A nanobody against a putative zinc-finger protein from Actinomycetota

The surface that the nanobody covers is helical. It combines leucine, methionine and aromatic side chains with a mixture of arginines, glutamates and uncharged polar groups. The target is a putative zinc-finger domain-containing protein from Actinomycetota, possibly a single domain of it.

Target sequence: MSGFAIDPCDQCEELLQPFLDRDLSEEERMVAENHLTGCEYCRKRYRFEEQLRRFVRQAVVEPMPPELKTKLSELRTPLI

Starting nanobody: EVQLVESGGGLVQAGGSLRLSCVASGISISKHITAWYRQPPGNERDWVATINERGAAYADSVKGRFTVSRDNAKNTLYLQMNSLEPEDTATYYCWDFDYNIWGQGTLVTVSS

Co-folded model of the target and the binder:
Amino acid sequence: MSGFAIDPCDQCEELLQPFLDRDLSEEERMVAENHLTGCEYCRKRYRFEEQLRRFVRQAVVEPMPPELKTKLSELRTPLI
Amino acid sequence: EVQLVESGGGLVQAGGSLRLSCVASGISISKHITAWYRQPPGNERDWVATINERGAAYADSVKGRFTVSRDNAKNTLYLQMNSLEPEDTATYYCWDFDYNIWGQGTLVTVSS
Repeated sequence: MSGFAIDPCDQCEELLQPFLDRDLSEEERMVAENHLTGCEYCRKRYRFEEQLRRFVRQAVVEPMPPELKTKLSELRTPLI
Repeated sequence: EVQLVESGGGLVQAGGSLRLSCVASGISISKHITAWYRQPPGNERDWVATINERGAAYADSVKGRFTVSRDNAKNTLYLQMNSLEPEDTATYYCWDFDYNIWGQGTLVTVSS
């Protein structure tokens, strides 16, 4: 019989990026959540990656200030 | 505003029991992974117990003595601690995994 049990930590690691992207199927999400309930290593791994994503988002993406948005609109107005 | 607020900590003699509560506001925790952690004095924060919709898991050091549960109608996470030992002395924190937020902690002191 094949040794067909997938290592739950390896499976959980494979699901990490789609989990954080909210791209998992309902079945895949349940598998990840059940493992995360029992595995501190995977909880730490997911928490670290989520915090890293949050840090990168804050460092590289800023909302356009309303004043700049208005000024850019003015520059697009033709001169007559 | 999103908050977790722990309560129920205090001084208890070895062999005693306490029940900790963690009330969530601003979010519903009923479908989340939520957990209890503890930080003994001078040490790092250690995992205690985790619960999701389908079951719970425990650190080996607390199995059989501690029980995690939730009351979804009250949006509250509980930790029932029995047969307390001096090494259970710590600040206990609740944690919502899905939002990655922590409570402020409640101190449990177990005297010998």

All structures and outcomes described here are computed, and none is measured. Numbering runs sequentially along each chain and follows no antibody scheme. Each variant is made from, and compared with, the best design so far, called the template. Mutated residues always belong to the nanobody, and the residues they contact belong to the target.

The first variant has lysine in place of Arg54 and leucine in place of Ala56, both in CDR2. The arginine lies against Met30, forms a salt bridge with Glu33 and hydrogen-bonds to Asn34, while the alanine grazes Thr37. The variant scores far below the template and has no reliable binding pose. Lysine keeps the charge but may not replace the branched hydrogen-bonding group of arginine, though the leucine could also be responsible.

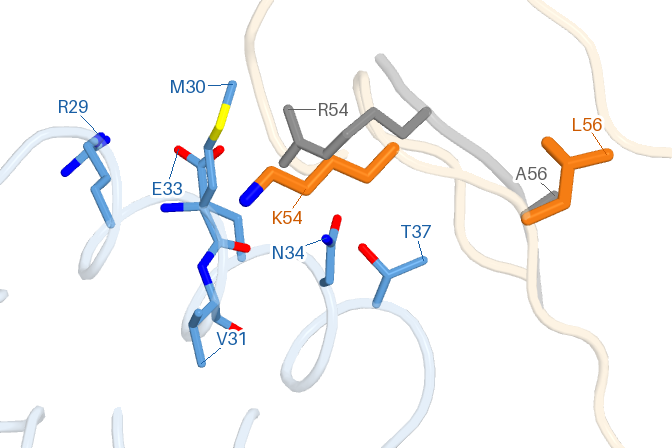
Lys54 and Leu56 overlaid on the template pose near target Met30, Glu33, Asn34 and Thr37, with old side chains gray, new ones orange and target residues blue. Here and below, any dashes link polar atoms that lie close in one sampled model; the description keeps to bonds found in a majority of the models.

Asparagine in place of Arg54 tests those contacts with Met30, Glu33 and Asn34 alone. It scores below the template, with an uncertain pose. A short, neutral amide probably cannot serve all three partners.

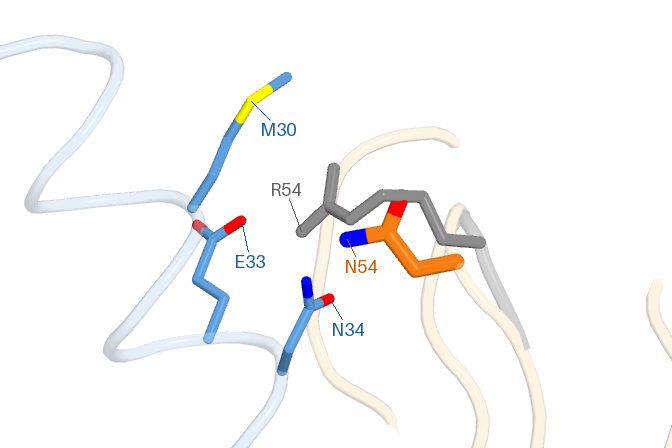
Asn54 overlaid on the template pose beside target Met30, Glu33 and Asn34.

Leucine in place of the same arginine comes with tyrosine in place of Asn100, a CDR3 residue that rests on Arg47 and hydrogen-bonds to Glu50. This pair falls far below the template, and no dependable pose emerges. Leucine cannot make the arginine's polar bonds, but the tyrosine may share the blame.

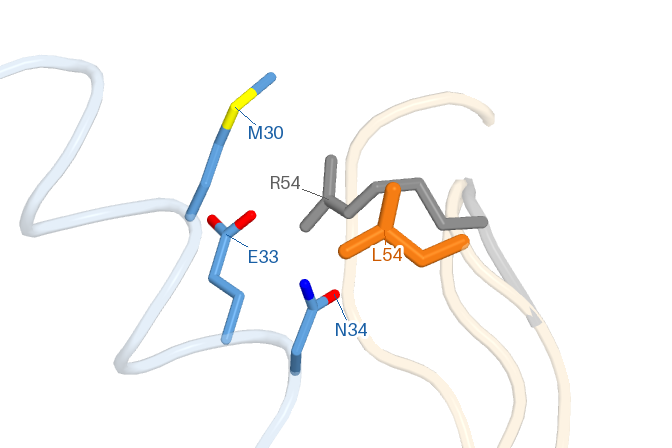
Leu54 overlaid on the template pose near target Met30, Glu33 and Asn34.

Another variant has arginine in place of Tyr99, which brushes the target's Arg54, and histidine in place of Asn100, the partner of Arg47 and Glu50. It scores far below the template and cannot be placed with confidence. Repulsion between the new arginine and the target's arginines is one possible cause.

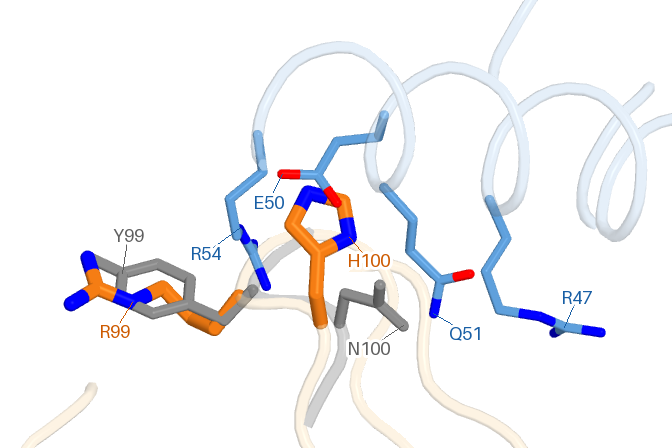
Arg99 and His100 overlaid on the template pose near target Arg47, Glu50, Gln51 and Arg54.

Aspartate in place of Asn100 keeps the shape of the residue that meets Arg47 and Glu50 but adds a charge. The result is far below the template, without a settled pose. The likely difficulty is that a carboxylate now faces the negative Glu50.

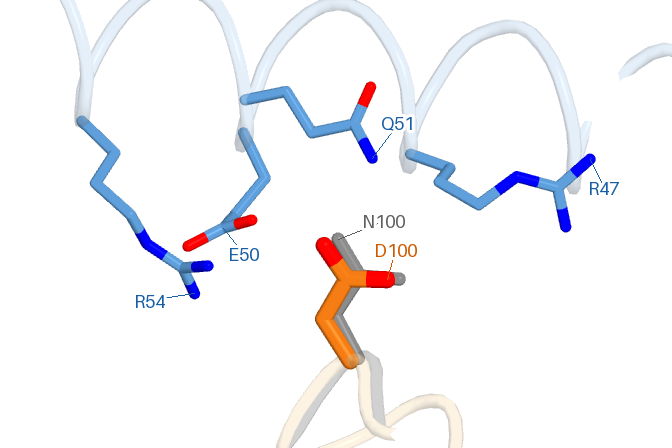
Asp100 overlaid on the template pose near target Arg47, Glu50, Gln51 and Arg54.

Ala57 in CDR2 sits against Thr37. With valine in its place, the design scores below the template. The pose becomes uncertain, suggesting little room for a branched side chain.

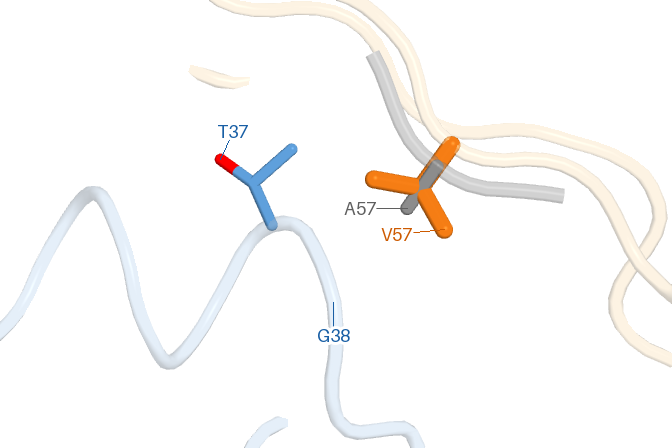
Val57 beside target Thr37 and Gly38.

Leucine in place of Ala57 is combined with glutamate in place of Gly55, altering a firm contact and a glancing one with Thr37. The combination also ranks below the template and lacks a trustworthy pose. Crowding at position 57 would fit, although the added charge is not tested separately.

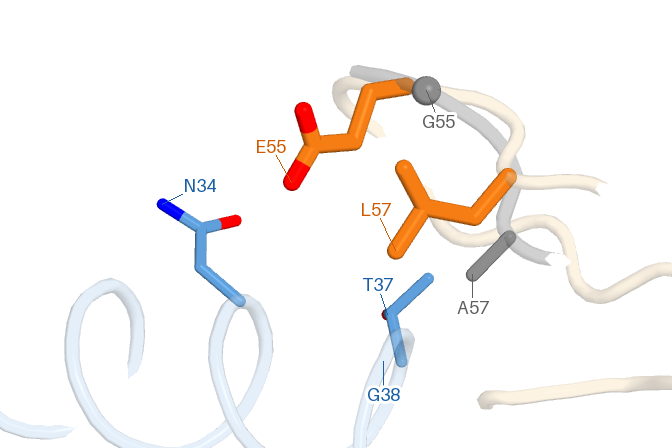
Glu55 and Leu57 near target Asn34, Thr37 and Gly38.

Threonine in place of Ile33, which lies on Glu33 and Leu36 from CDR1, accompanies tyrosine in place of Asp98, the CDR3 residue that pairs with Arg29 near Glu33. Together they score far below the template, leaving the pose unresolved. Reduced nonpolar contact or the bulky new ring could explain this.

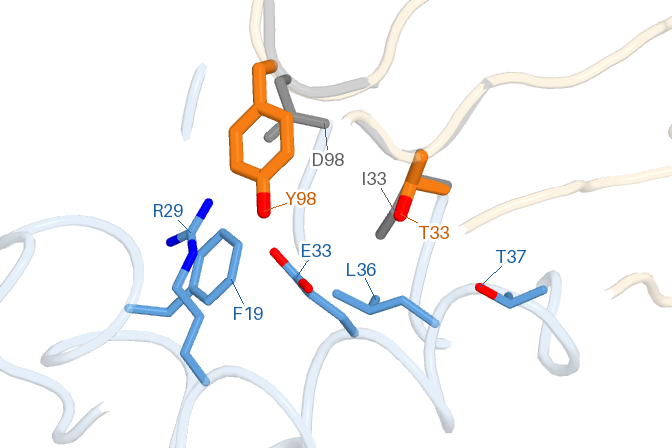
Thr33 and Tyr98 overlaid on the template pose near target Phe19, Arg29, Glu33 and Leu36.

Next, glutamate stands in place of both Trp95 and Tyr99 in CDR3. The tryptophan lies against Arg43 and Arg47, and the tyrosine skims the target's Arg54. This variant scores above the template and replaces it. Glu95 forms a salt bridge with Arg47, while Glu99 only grazes Arg22. Negative charge plausibly suits this arginine-rich area, though neither mutation can be credited alone.

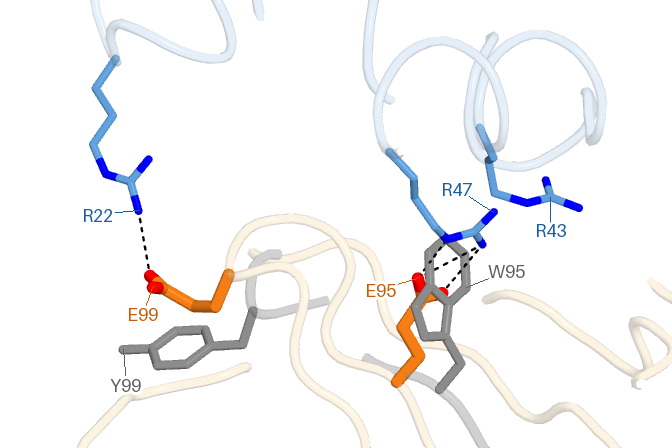
Glu95 and Glu99 with target Arg22, Arg43 and Arg47.

Histidine in place of Glu53, a CDR2 residue near the like-charged Glu33, is paired with arginine in place of Phe97. That CDR3 ring nestles among Phe19, Leu36, Arg43, Tyr46 and Arg47. The design drops far below the new template, with no convincing pose. A positive charge probably fits poorly in a partly nonpolar site flanked by arginines.

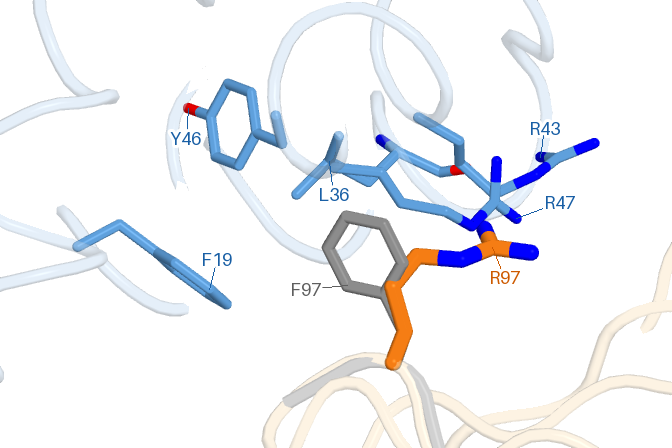
Arg97 overlaid on the template pose among target Phe19, Leu36, Arg43, Tyr46 and Arg47.

Leucine in place of Phe97 changes the occupant of that site, while arginine in place of Asn100 changes the hydrogen-bond partner of Glu50. The variant scores far below the template and finds no clear pose. Leucine may lack the breadth of the ring, or the arginine may be repelled by Arg47.

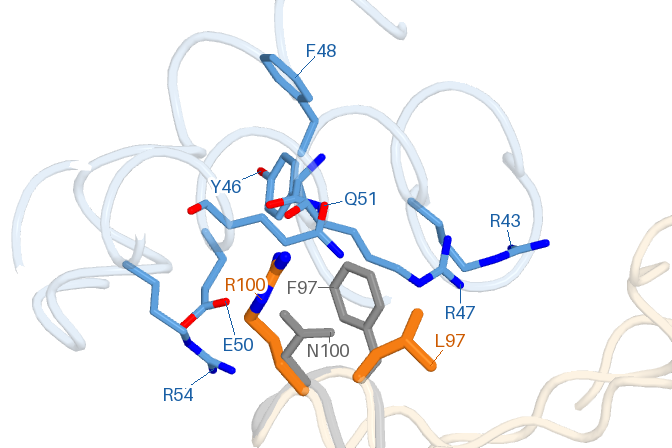
Leu97 and Arg100 overlaid on the template pose near target Arg43, Tyr46, Arg47 and Glu50.

Glutamine in place of Gly55 adds a side chain where there is only slight contact with Thr37. It scores above the template and is carried forward. Gln55 lies along Asn34 and hydrogen-bonds to its backbone, so the gain probably comes from a neutral amide reaching an available partner.

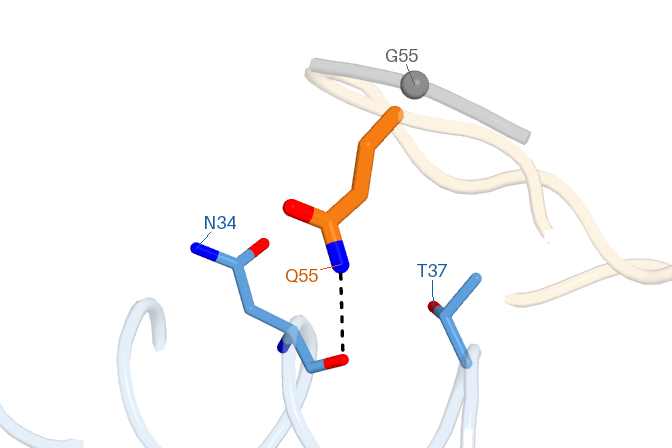
Gln55 with target Asn34 and Thr37.

Threonine in place of Ser28, a CDR1 residue without lasting target contact, comes with asparagine in place of Glu99, whose backbone now hydrogen-bonds to the target's Arg54. The variant scores about level with the template and is not kept. Thr28 makes no steady contact either, and the backbone bond survives, suggesting that the charge at position 99 matters little here.

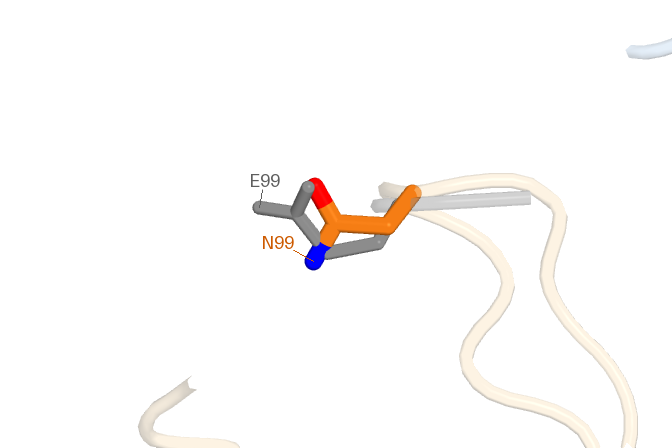
Asn99, with no target residue close enough to be drawn.

Tyrosine in place of Arg54, still engaged with Met30, Glu33 and Asn34, is joined by lysine in place of Asp98, near Glu33. The outcome is far below the template. Tyr54 rests on Met30 and Asn34 without the arginine's polar bonds, Lys98 approaches the like-charged Arg22, and Asn100 loses its bond to Glu50. Lost bonds and repulsion may both contribute.

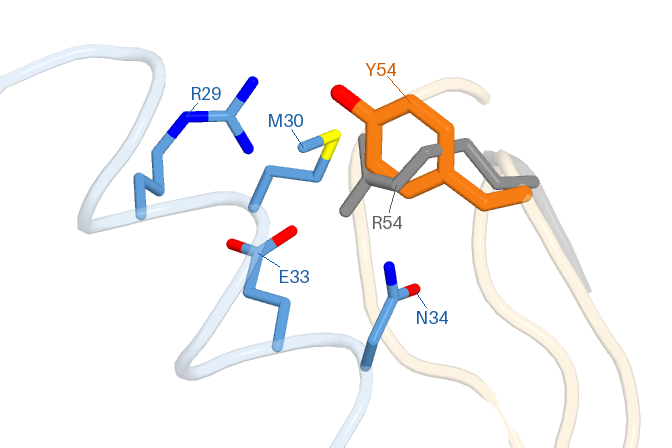
Tyr54 near target Arg29, Met30, Glu33 and Asn34.

Lysine in place of Arg54, at the Glu33 salt bridge, returns with isoleucine in place of Thr50, a CDR2 contact of Thr37. This pair scores far below the template, and its pose is unreliable. Lysine may again be an incomplete substitute, or isoleucine may crowd Thr37.

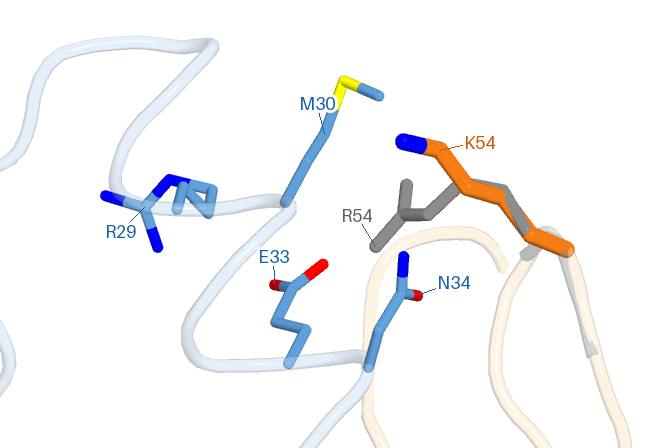
Lys54 overlaid on the template pose near target Arg29, Met30, Glu33 and Asn34.

Proline in place of both Asp98 and Asn100 removes an acid near Glu33 and the hydrogen bond to Glu50. Scoring above the template, this variant takes over. Pro98 settles against Leu20, and Pro100 against Arg47 and Gln51. New packing, less repulsion and a stiffer loop could all help, and the two prolines' shares are unknown.

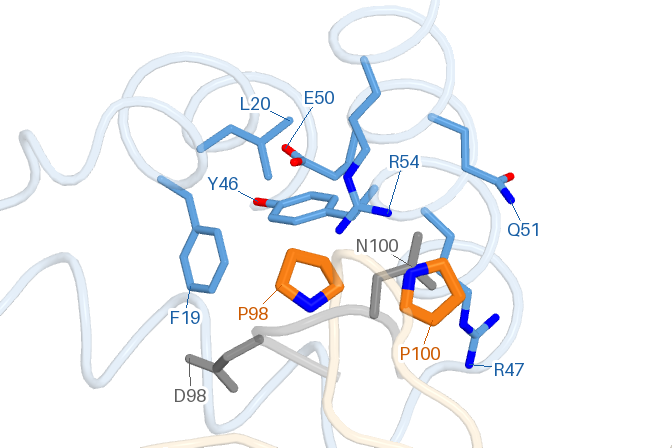
Pro98 and Pro100 near target Leu20, Arg47, Glu50 and Gln51.

Threonine in place of Ala57, against Thr37, is combined with glutamine in place of Phe97, in the site around Phe19 and Tyr46. The design scores far below the template and yields no credible pose. Branching at position 57 and loss of the ring are both plausible causes.

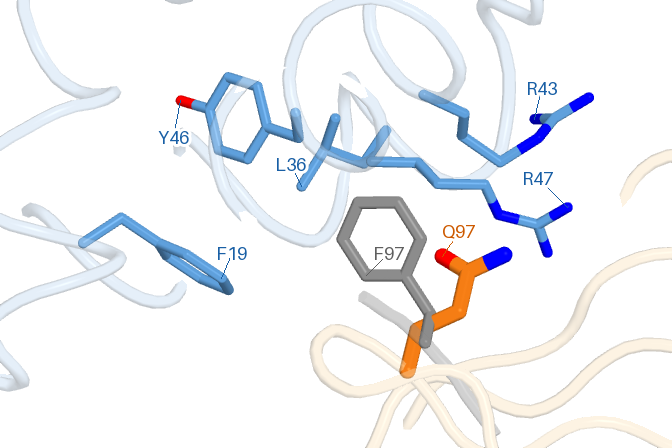
Gln97 among target Phe19, Leu36, Arg43, Tyr46 and Arg47.

Aspartate in place of Phe97 alters the same site, and threonine in place of Pro98 alters the contact with Leu20. These mutations put the variant far below the template. Asp97 only skims Arg47 and Glu50, and Thr98 has no stable partner. The nanobody's Tyr37 also loses a hydrogen bond to Arg47, and Pro100 leaves Gln51. Emptying the nonpolar site seems to loosen the surrounding interface.

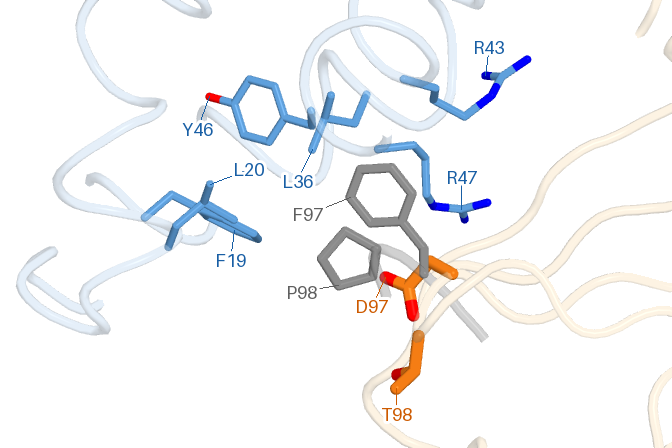
Asp97 and Thr98 near target Phe19, Leu20, Leu36 and Tyr46.

The best design carries Gln55, Glu95, Pro98, Glu99 and Pro100. It scores far above the starting nanobody, and its interface is predicted with confidence.

Final nanobody: EVQLVESGGGLVQAGGSLRLSCVASGISISKHITAWYRQPPGNERDWVATINERQAAYADSVKGRFTVSRDNAKNTLYLQMNSLEPEDTATYYCEDFPEPIWGQGTLVTVSS

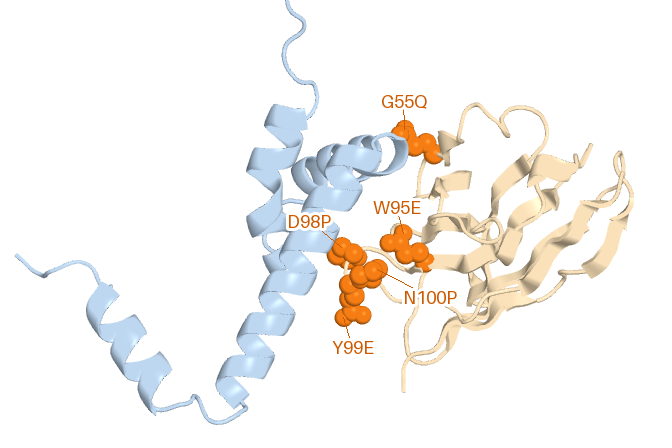
The final complex, with the target pale blue, the nanobody pale orange and the mutated side chains as orange spheres.

In CDR2, the predictions favor arginine at position 54 for the target's Met30, Glu33 and Asn34, glutamine at 55 for the backbone of Asn34, and a small alanine at 57 against Thr37. The nanobody's Ile33, Tyr37, Trp47, Thr50 and Asn52 supply further contacts, though none is tested alone.

In CDR3, they favor phenylalanine at 97 among the target's Phe19, Leu36 and Tyr46, although every replacement comes with a second mutation. They also favor glutamate at 95 facing Arg47, and prolines at 98 and 100 against Leu20, Arg47 and Gln51. Position 99 appears more tolerant, though Glu99 forms a salt bridge with the target's Arg54 in the final model. For predicted binding, the changes to avoid are loss of the nanobody's Arg54 or Phe97, bulk at 57, aspartate at 100 beside Glu50, and probably added positive charge in CDR3, which faces the target's arginines.